Single changes to a nanobody against a DNA methyltransferase domain

The target is a bacterial 6-O-methylguanine DNA methyltransferase DNA binding domain protein: MKLDLETFRQDVYSVVAAVPRGKLITYGQIAMLVGRPQNARLAGHVLHQAPYSQHLPCHRVVNSSGRCAPHWAEQRLLLEAEGVTFKPNGCADMRKHQWRFMEIGTEDMVHKP

The starting binder is a nanobody of 119 residues: QVQLQESGGGLVQPGGSLRLSCAASGFTFDSYDMYWVRQAPEKGLEWVSQIEADGSNTRYKDSVKGRFTVSRDNAKNTLYLQMNSLKPEDAAQYYCARFGYQRLVKTYRGQGTQVTVSS

In silico complex, binder last:
């Protein structure tokens, strides 16, 4: 199936918009939830270009180890203010803060005709 | 144009108190969560406190809980930080800030106000 970039983009935005305060999601989990598990890097790229007018909580997105985005010093401060704790290696404690609904398969979260 | 102006810093003895103010203009102040952050010389920025747009919830770094109180007066577009029981480790340049929640959204902060704690 050809990737419909506009649909992918809107689905990525919808997933990120739903992440609650104090919870984290990974790029890989976003990709799985939108039905494109091989496209974690594309999900990150899409979020990098998200319109500011959508007010997405992109600070709640980290990599699989819980590492914040490079060159975004404020991301950790924002997460700490939401109650997220960090391990000595500088990564967020994903066991404690990862959004639980990500244990559910992506097909449960994607609308199908 | 977004502007933030901090004031109220100074020199105090350990155990002393200071009240910081931050005057905001150029944006709809009551629509934004606001933050206090601080930076000691040659160290990175450290968050201190956060208050939600309507003032309903406040959050504090563990090391300042019970000593610092953040508040806002949305009618006056002003953010405050009451700092009690000050310790030498609280000495820093203090900034009020409005953060963006996306990497490329500009963070706004003022010039800062210096808090010095000496015995």

Residues are numbered sequentially along each chain, not by an antibody scheme. Every structure and binding outcome here is computed rather than measured.

The nanobody's third binding loop, CDR3, lies against target H48, Y52, C58, H59 and W72. Binder Y35, W47 and F99 cover a helical patch formed by target E74, L77, L78, E80 and A81. Binder D33 and E52 form salt bridges with target R21.

1. The first mutant is Y101D, in CDR3. Binder Y101 makes backbone-to-backbone hydrogen bonds with target C58 and H59 and rests against H59 and L78. The prediction is that Y101D probably leaves the binder holding the target less tightly. The mutant cannot be placed reliably, but a charge may be a poor substitute for a ring beside a leucine.

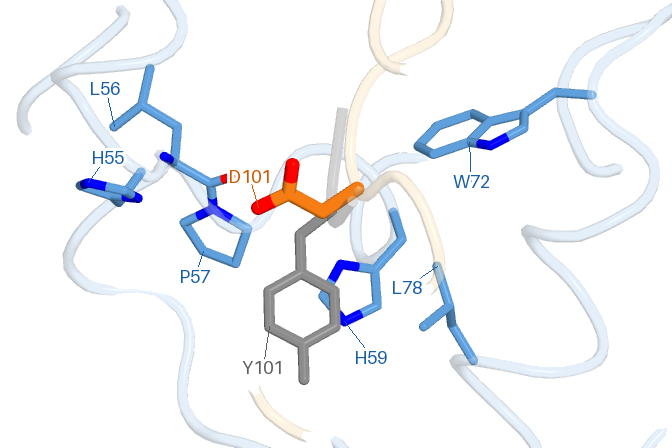
Y101D, with the old side chain in gray, the new one in orange, and target residues including H59 and L78 in blue. In every panel, a dashed line is a polar contact in that particular model; the text goes by what most predictions agree on, which may be fewer bonds.

2. Y101T puts a small polar residue in place of the same ring, which touches target H59 and L78. Were the binder to take on Y101T, the expected result would be about the same binding, so the starting design stays. T101 keeps the backbone bonds and adds a hydrogen bond to the backbone of target L56, but loses L78. Gains and losses here and elsewhere may cancel.

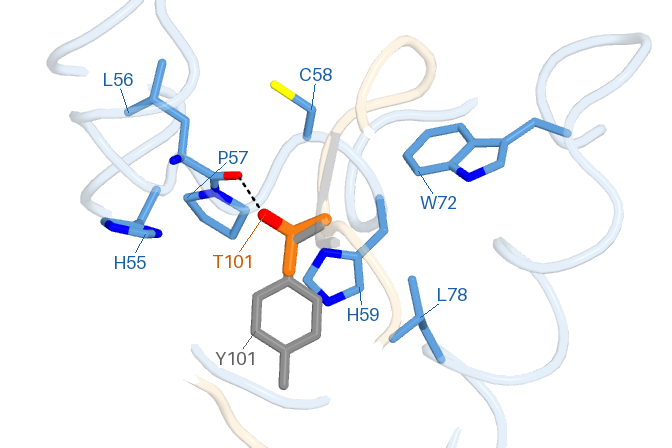
Y101T beside target L56, C58, H59 and L78.

3. Q102G removes a CDR3 side chain that hydrogen bonds to the backbone of target A50 and touches Y52 and C58. The model suggests that Q102G leaves affinity lower than before. No dependable structure emerges, though glycine would plausibly give up those contacts and loosen the loop.

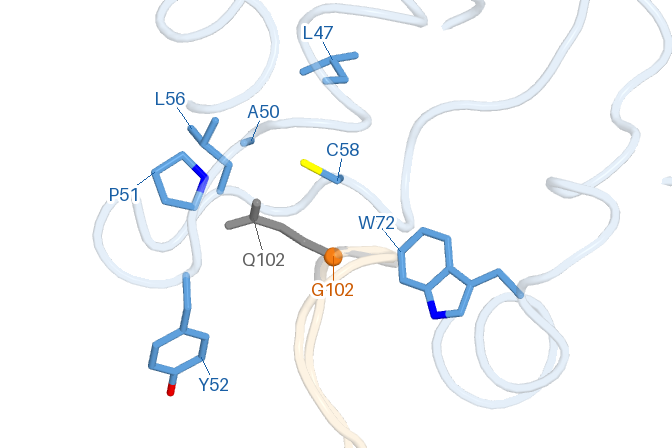
Q102G beside target A50, Y52 and C58.

4. T107Y enlarges a CDR3 residue that only grazes target E74. According to the prediction, T107Y makes the binder worse at holding the target. Its placement is uncertain, and so slight a contact does not explain the loss.

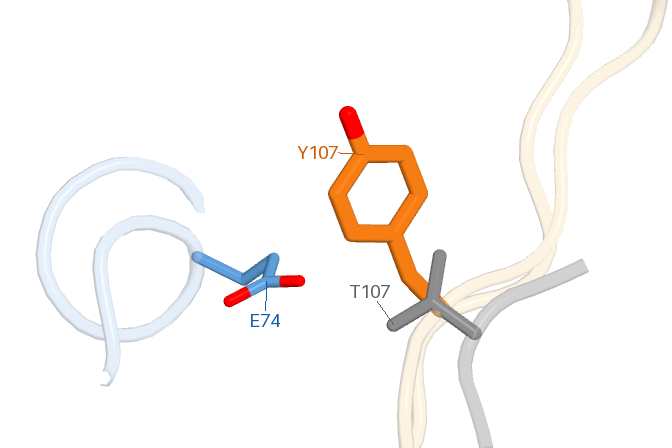
T107Y beside target E74.

5. L104A trims a CDR3 leucine that lies against target H48 and Y52. Swap in L104A and the nanobody ends up a stronger predicted binder, making this the best design so far. A104 still touches Y52 and now hydrogen bonds to it through its own backbone, while binder R103 gains a bond to the backbone of target P70. The smaller side chain may let the loop settle more favorably.

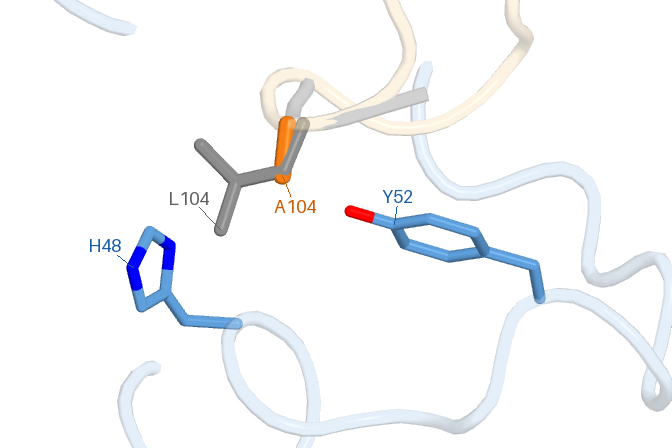
L104A beside target H48 and Y52.

6. With L104A carried forward, Y35I replaces a CDR1 ring that sits on target L78. In the model, Y35I probably leaves the binder gripping far less tightly. There is no trustworthy view of the new contacts, but a shorter, branched side chain may fail to fill the ring's space.

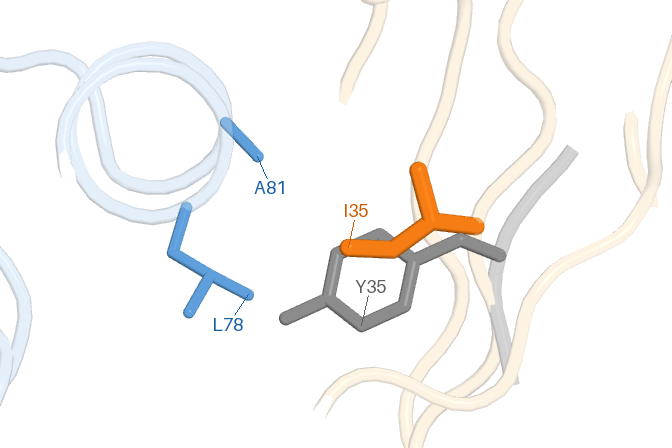
Y35I beside target L78 and A81.

7. T107A shortens a threonine that, in the best design so far, both touches and hydrogen bonds to target E74. Were the binder to take on T107A, predicted binding would be essentially unchanged, and the change is not kept. A107 retains the contact without the bond, which suggests that the bond contributes little.

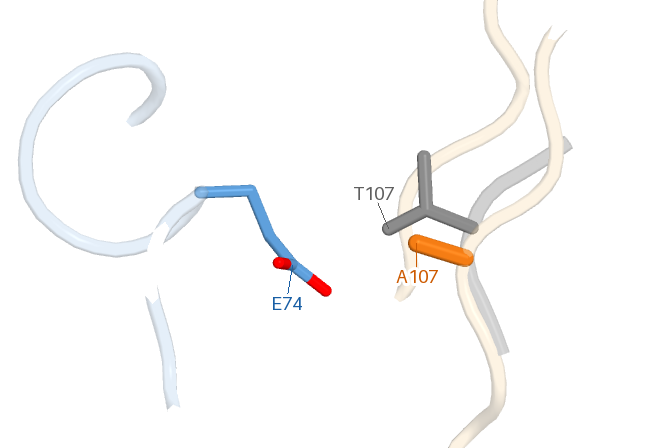
T107A beside target E74.

8. Y101F removes only the hydroxyl from the tyrosine lying on target H59 and L78. The model suggests that Y101F leaves affinity far lower than in the best design so far. The complex is not predicted with confidence, and the tyrosine's contacts do not explain so large an effect.

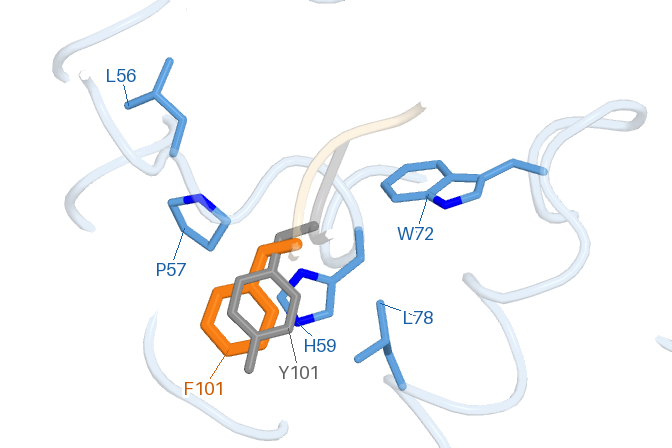
Y101F beside target H59, W72 and L78.

9. A104P puts proline where alanine touches target Y52 and bonds to it through the binder backbone. According to the prediction, A104P makes the binder worse at holding the target. P104 keeps both interactions and binder Q102 gains hydrogen bonds, but binder V105 leaves Y52, and R103 and T107 lose bonds to target P70 and E74. Proline's rigidity may shift the rest of the loop.

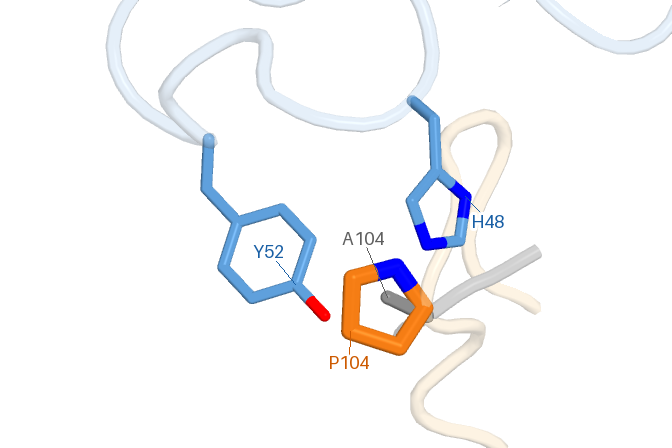
A104P beside target H48 and Y52.

10. Y101M puts a flexible, nonpolar chain in place of the ring against target H59 and L78. Swap in Y101M and the nanobody is computed to be a weaker binder. M101 keeps the backbone bonds and touches target H55, L56, P57 and H59, but no longer L78, and binder T107 loses its bond to E74. The added contacts apparently do not replace what tyrosine provides.

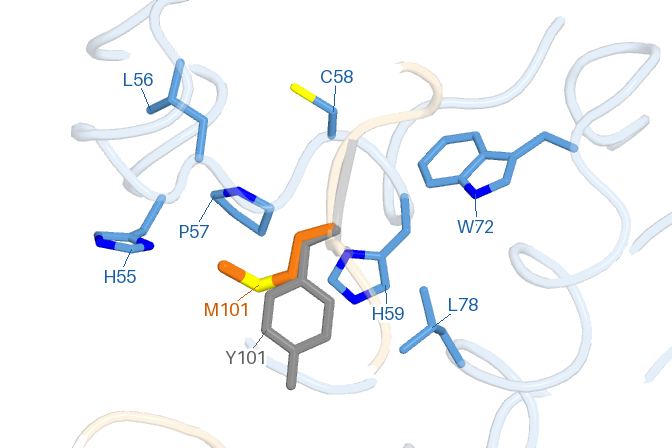
Y101M beside target H55, L56, P57 and H59.

11. Y101E brings a negative charge to the position that pairs with the backbone of target C58 and H59 and touches L78. Probably, going by the model, Y101E leaves the binder attached far less tightly. No reliable arrangement is found. As with aspartate, partly burying a charge may be costly.

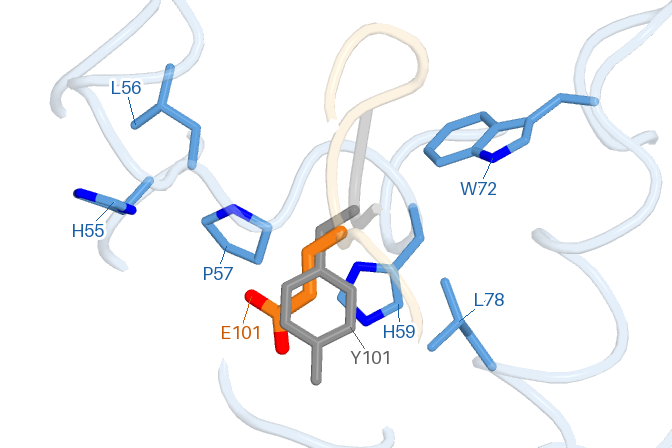
Y101E beside target H55, H59 and L78.

12. Q102I replaces the glutamine that bonds to the backbone of target A50 and lies against C58. Were the binder to take on Q102I, the result would be a large predicted loss of binding. The new contacts are uncertain, but isoleucine, like glycine, has no side-chain amide to offer the target backbone, which could explain both results.

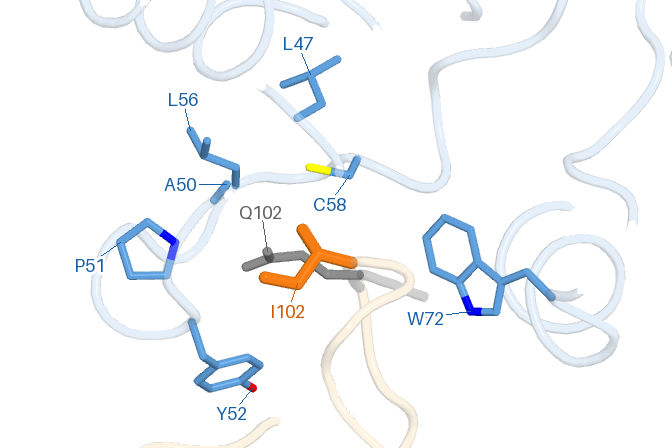
Q102I beside target A50, L56 and C58.

13. R103Y replaces a CDR3 arginine that hydrogen bonds to target H48 and the backbone of P70 and leans on W72. The model suggests that R103Y leaves affinity higher than before, and it joins L104A in the best design so far. Y103 hydrogen bonds to target Y27 and nestles among L47, H48, C58 and W72, while binder Q102 gains bonds to the backbone of target P51, H55 and L56. This largely nonpolar pocket seems to suit a ring with a polar tip better than a charged chain.

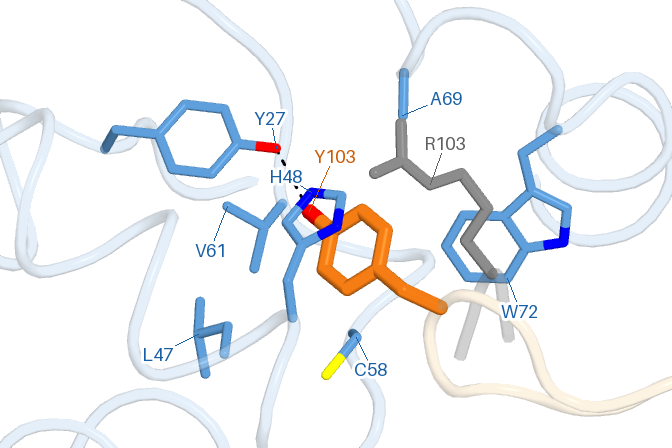
R103Y beside target Y27, L47, H48, C58 and W72.

14. V105Q puts a longer, polar residue in place of a CDR3 valine that touches target Y52. According to the prediction, V105Q makes the binder far better at holding the target, and it is carried forward too. Q105 still touches Y52, the backbones of binder Q105 and Y103 now hydrogen bond to it, and binder Q102 rests against it. Since the new bonds come from the backbone, the benefit may lie in the loop shape that glutamine allows.

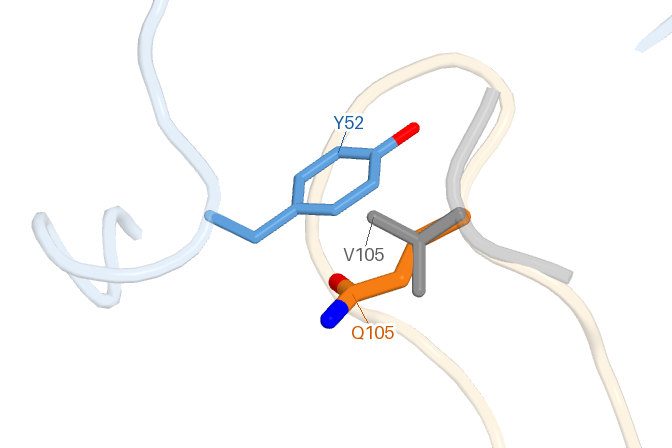
V105Q beside target Y52.

15. Y101Q tries a neutral amide where tyrosine still contacts target H59 and L78. Swap in Y101Q and the nanobody ends up a weaker binder in the model. Q101 holds the backbone pairing but loses L78, and binder V37 parts from target L77. A regained salt bridge between binder D33 and target R21 apparently does not compensate.

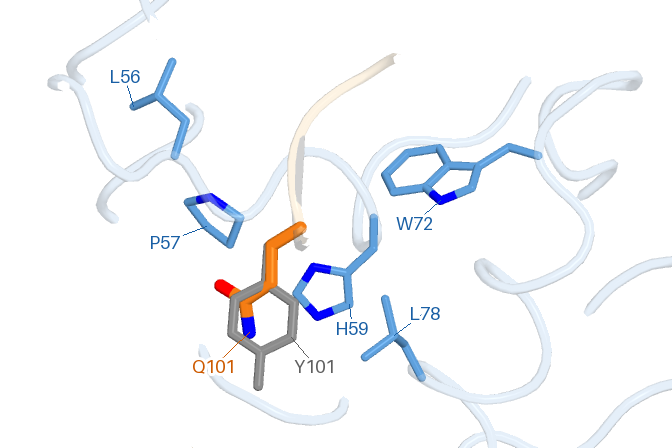
Y101Q beside target P57, H59 and L78.

16. R59Y, in CDR2, replaces an arginine that lies against target R21, positive charge beside positive charge. R59Y probably leaves the modelled binding about as tight as before, so it is not kept. Y59 touches R21 without the repulsion and binder Q50 gains a hydrogen bond to R21, but binder E52 loses its salt bridge there. These effects may balance.

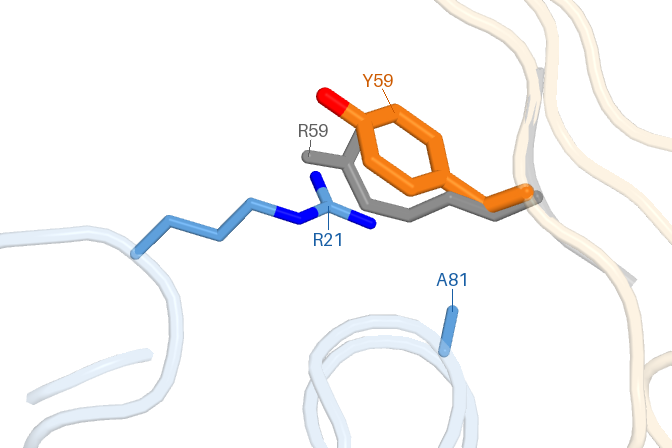
R59Y beside target R21 and A81.

17. Y101E returns, now alongside R103Y + L104A + V105Q, again replacing the ring on target H59 and L78. Were the binder to take on Y101E here, the computed result would be a loss of binding. E101 keeps the backbone bonds and touches H59, but loses L78, and binder V37 leaves target L77. Neutral glutamine loses the same contacts, so charge is unlikely to be the whole reason.

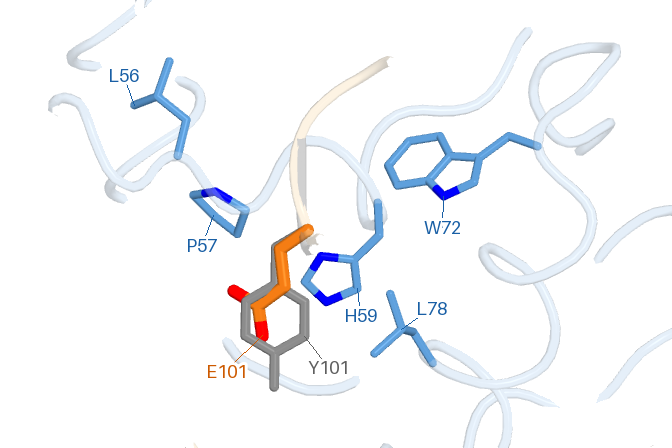
Y101E beside target L56, H59 and L78.

The best design overall carries R103Y + L104A + V105Q and is predicted to bind far better than the start, with a confidently modelled interface: QVQLQESGGGLVQPGGSLRLSCAASGFTFDSYDMYWVRQAPEKGLEWVSQIEADGSNTRYKDSVKGRFTVSRDNAKNTLYLQMNSLKPEDAAQYYCARFGYQYAQKTYRGQGTQVTVSS

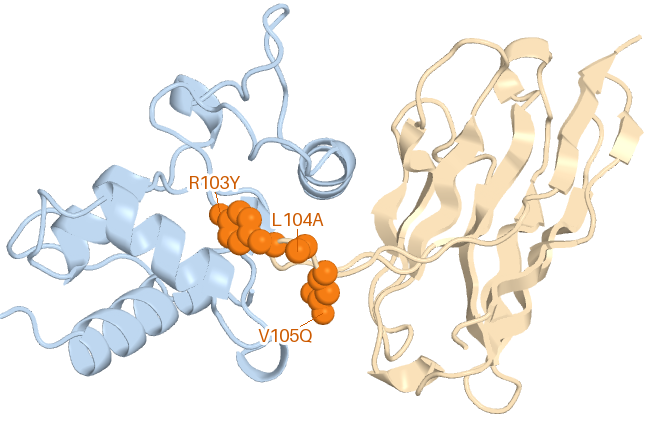
The whole final complex, with the target in pale blue, the binder in pale orange and the side chains of R103Y + L104A + V105Q as orange spheres.

The predictions favor a binder whose CDR3 residues 101 to 105 carry the interface. Tyrosine at 101 pairs with the backbone of target C58 and H59, glutamine at 102 bonds to the backbone of target A50, P51, H55 and L56, and tyrosine at 103 fills the pocket by target Y27, L47 and W72. A small alanine at 104 and glutamine at 105 appear to let the loop's backbone bond to target Y52. On the helical patch around target L77 and L78, tyrosine is favored over isoleucine at binder 35, with V37, L45, W47 and F99 supplying further, untested contacts.

The predictions disfavor aspartate, glutamate, glutamine, methionine and even phenylalanine at binder 101, where threonine is the only tested replacement to match tyrosine. They also argue against glycine or isoleucine at 102, leucine or proline at 104, and tyrosine at 107. Shrinking 107 to alanine, or removing the like charge at 59 with tyrosine, makes little predicted difference.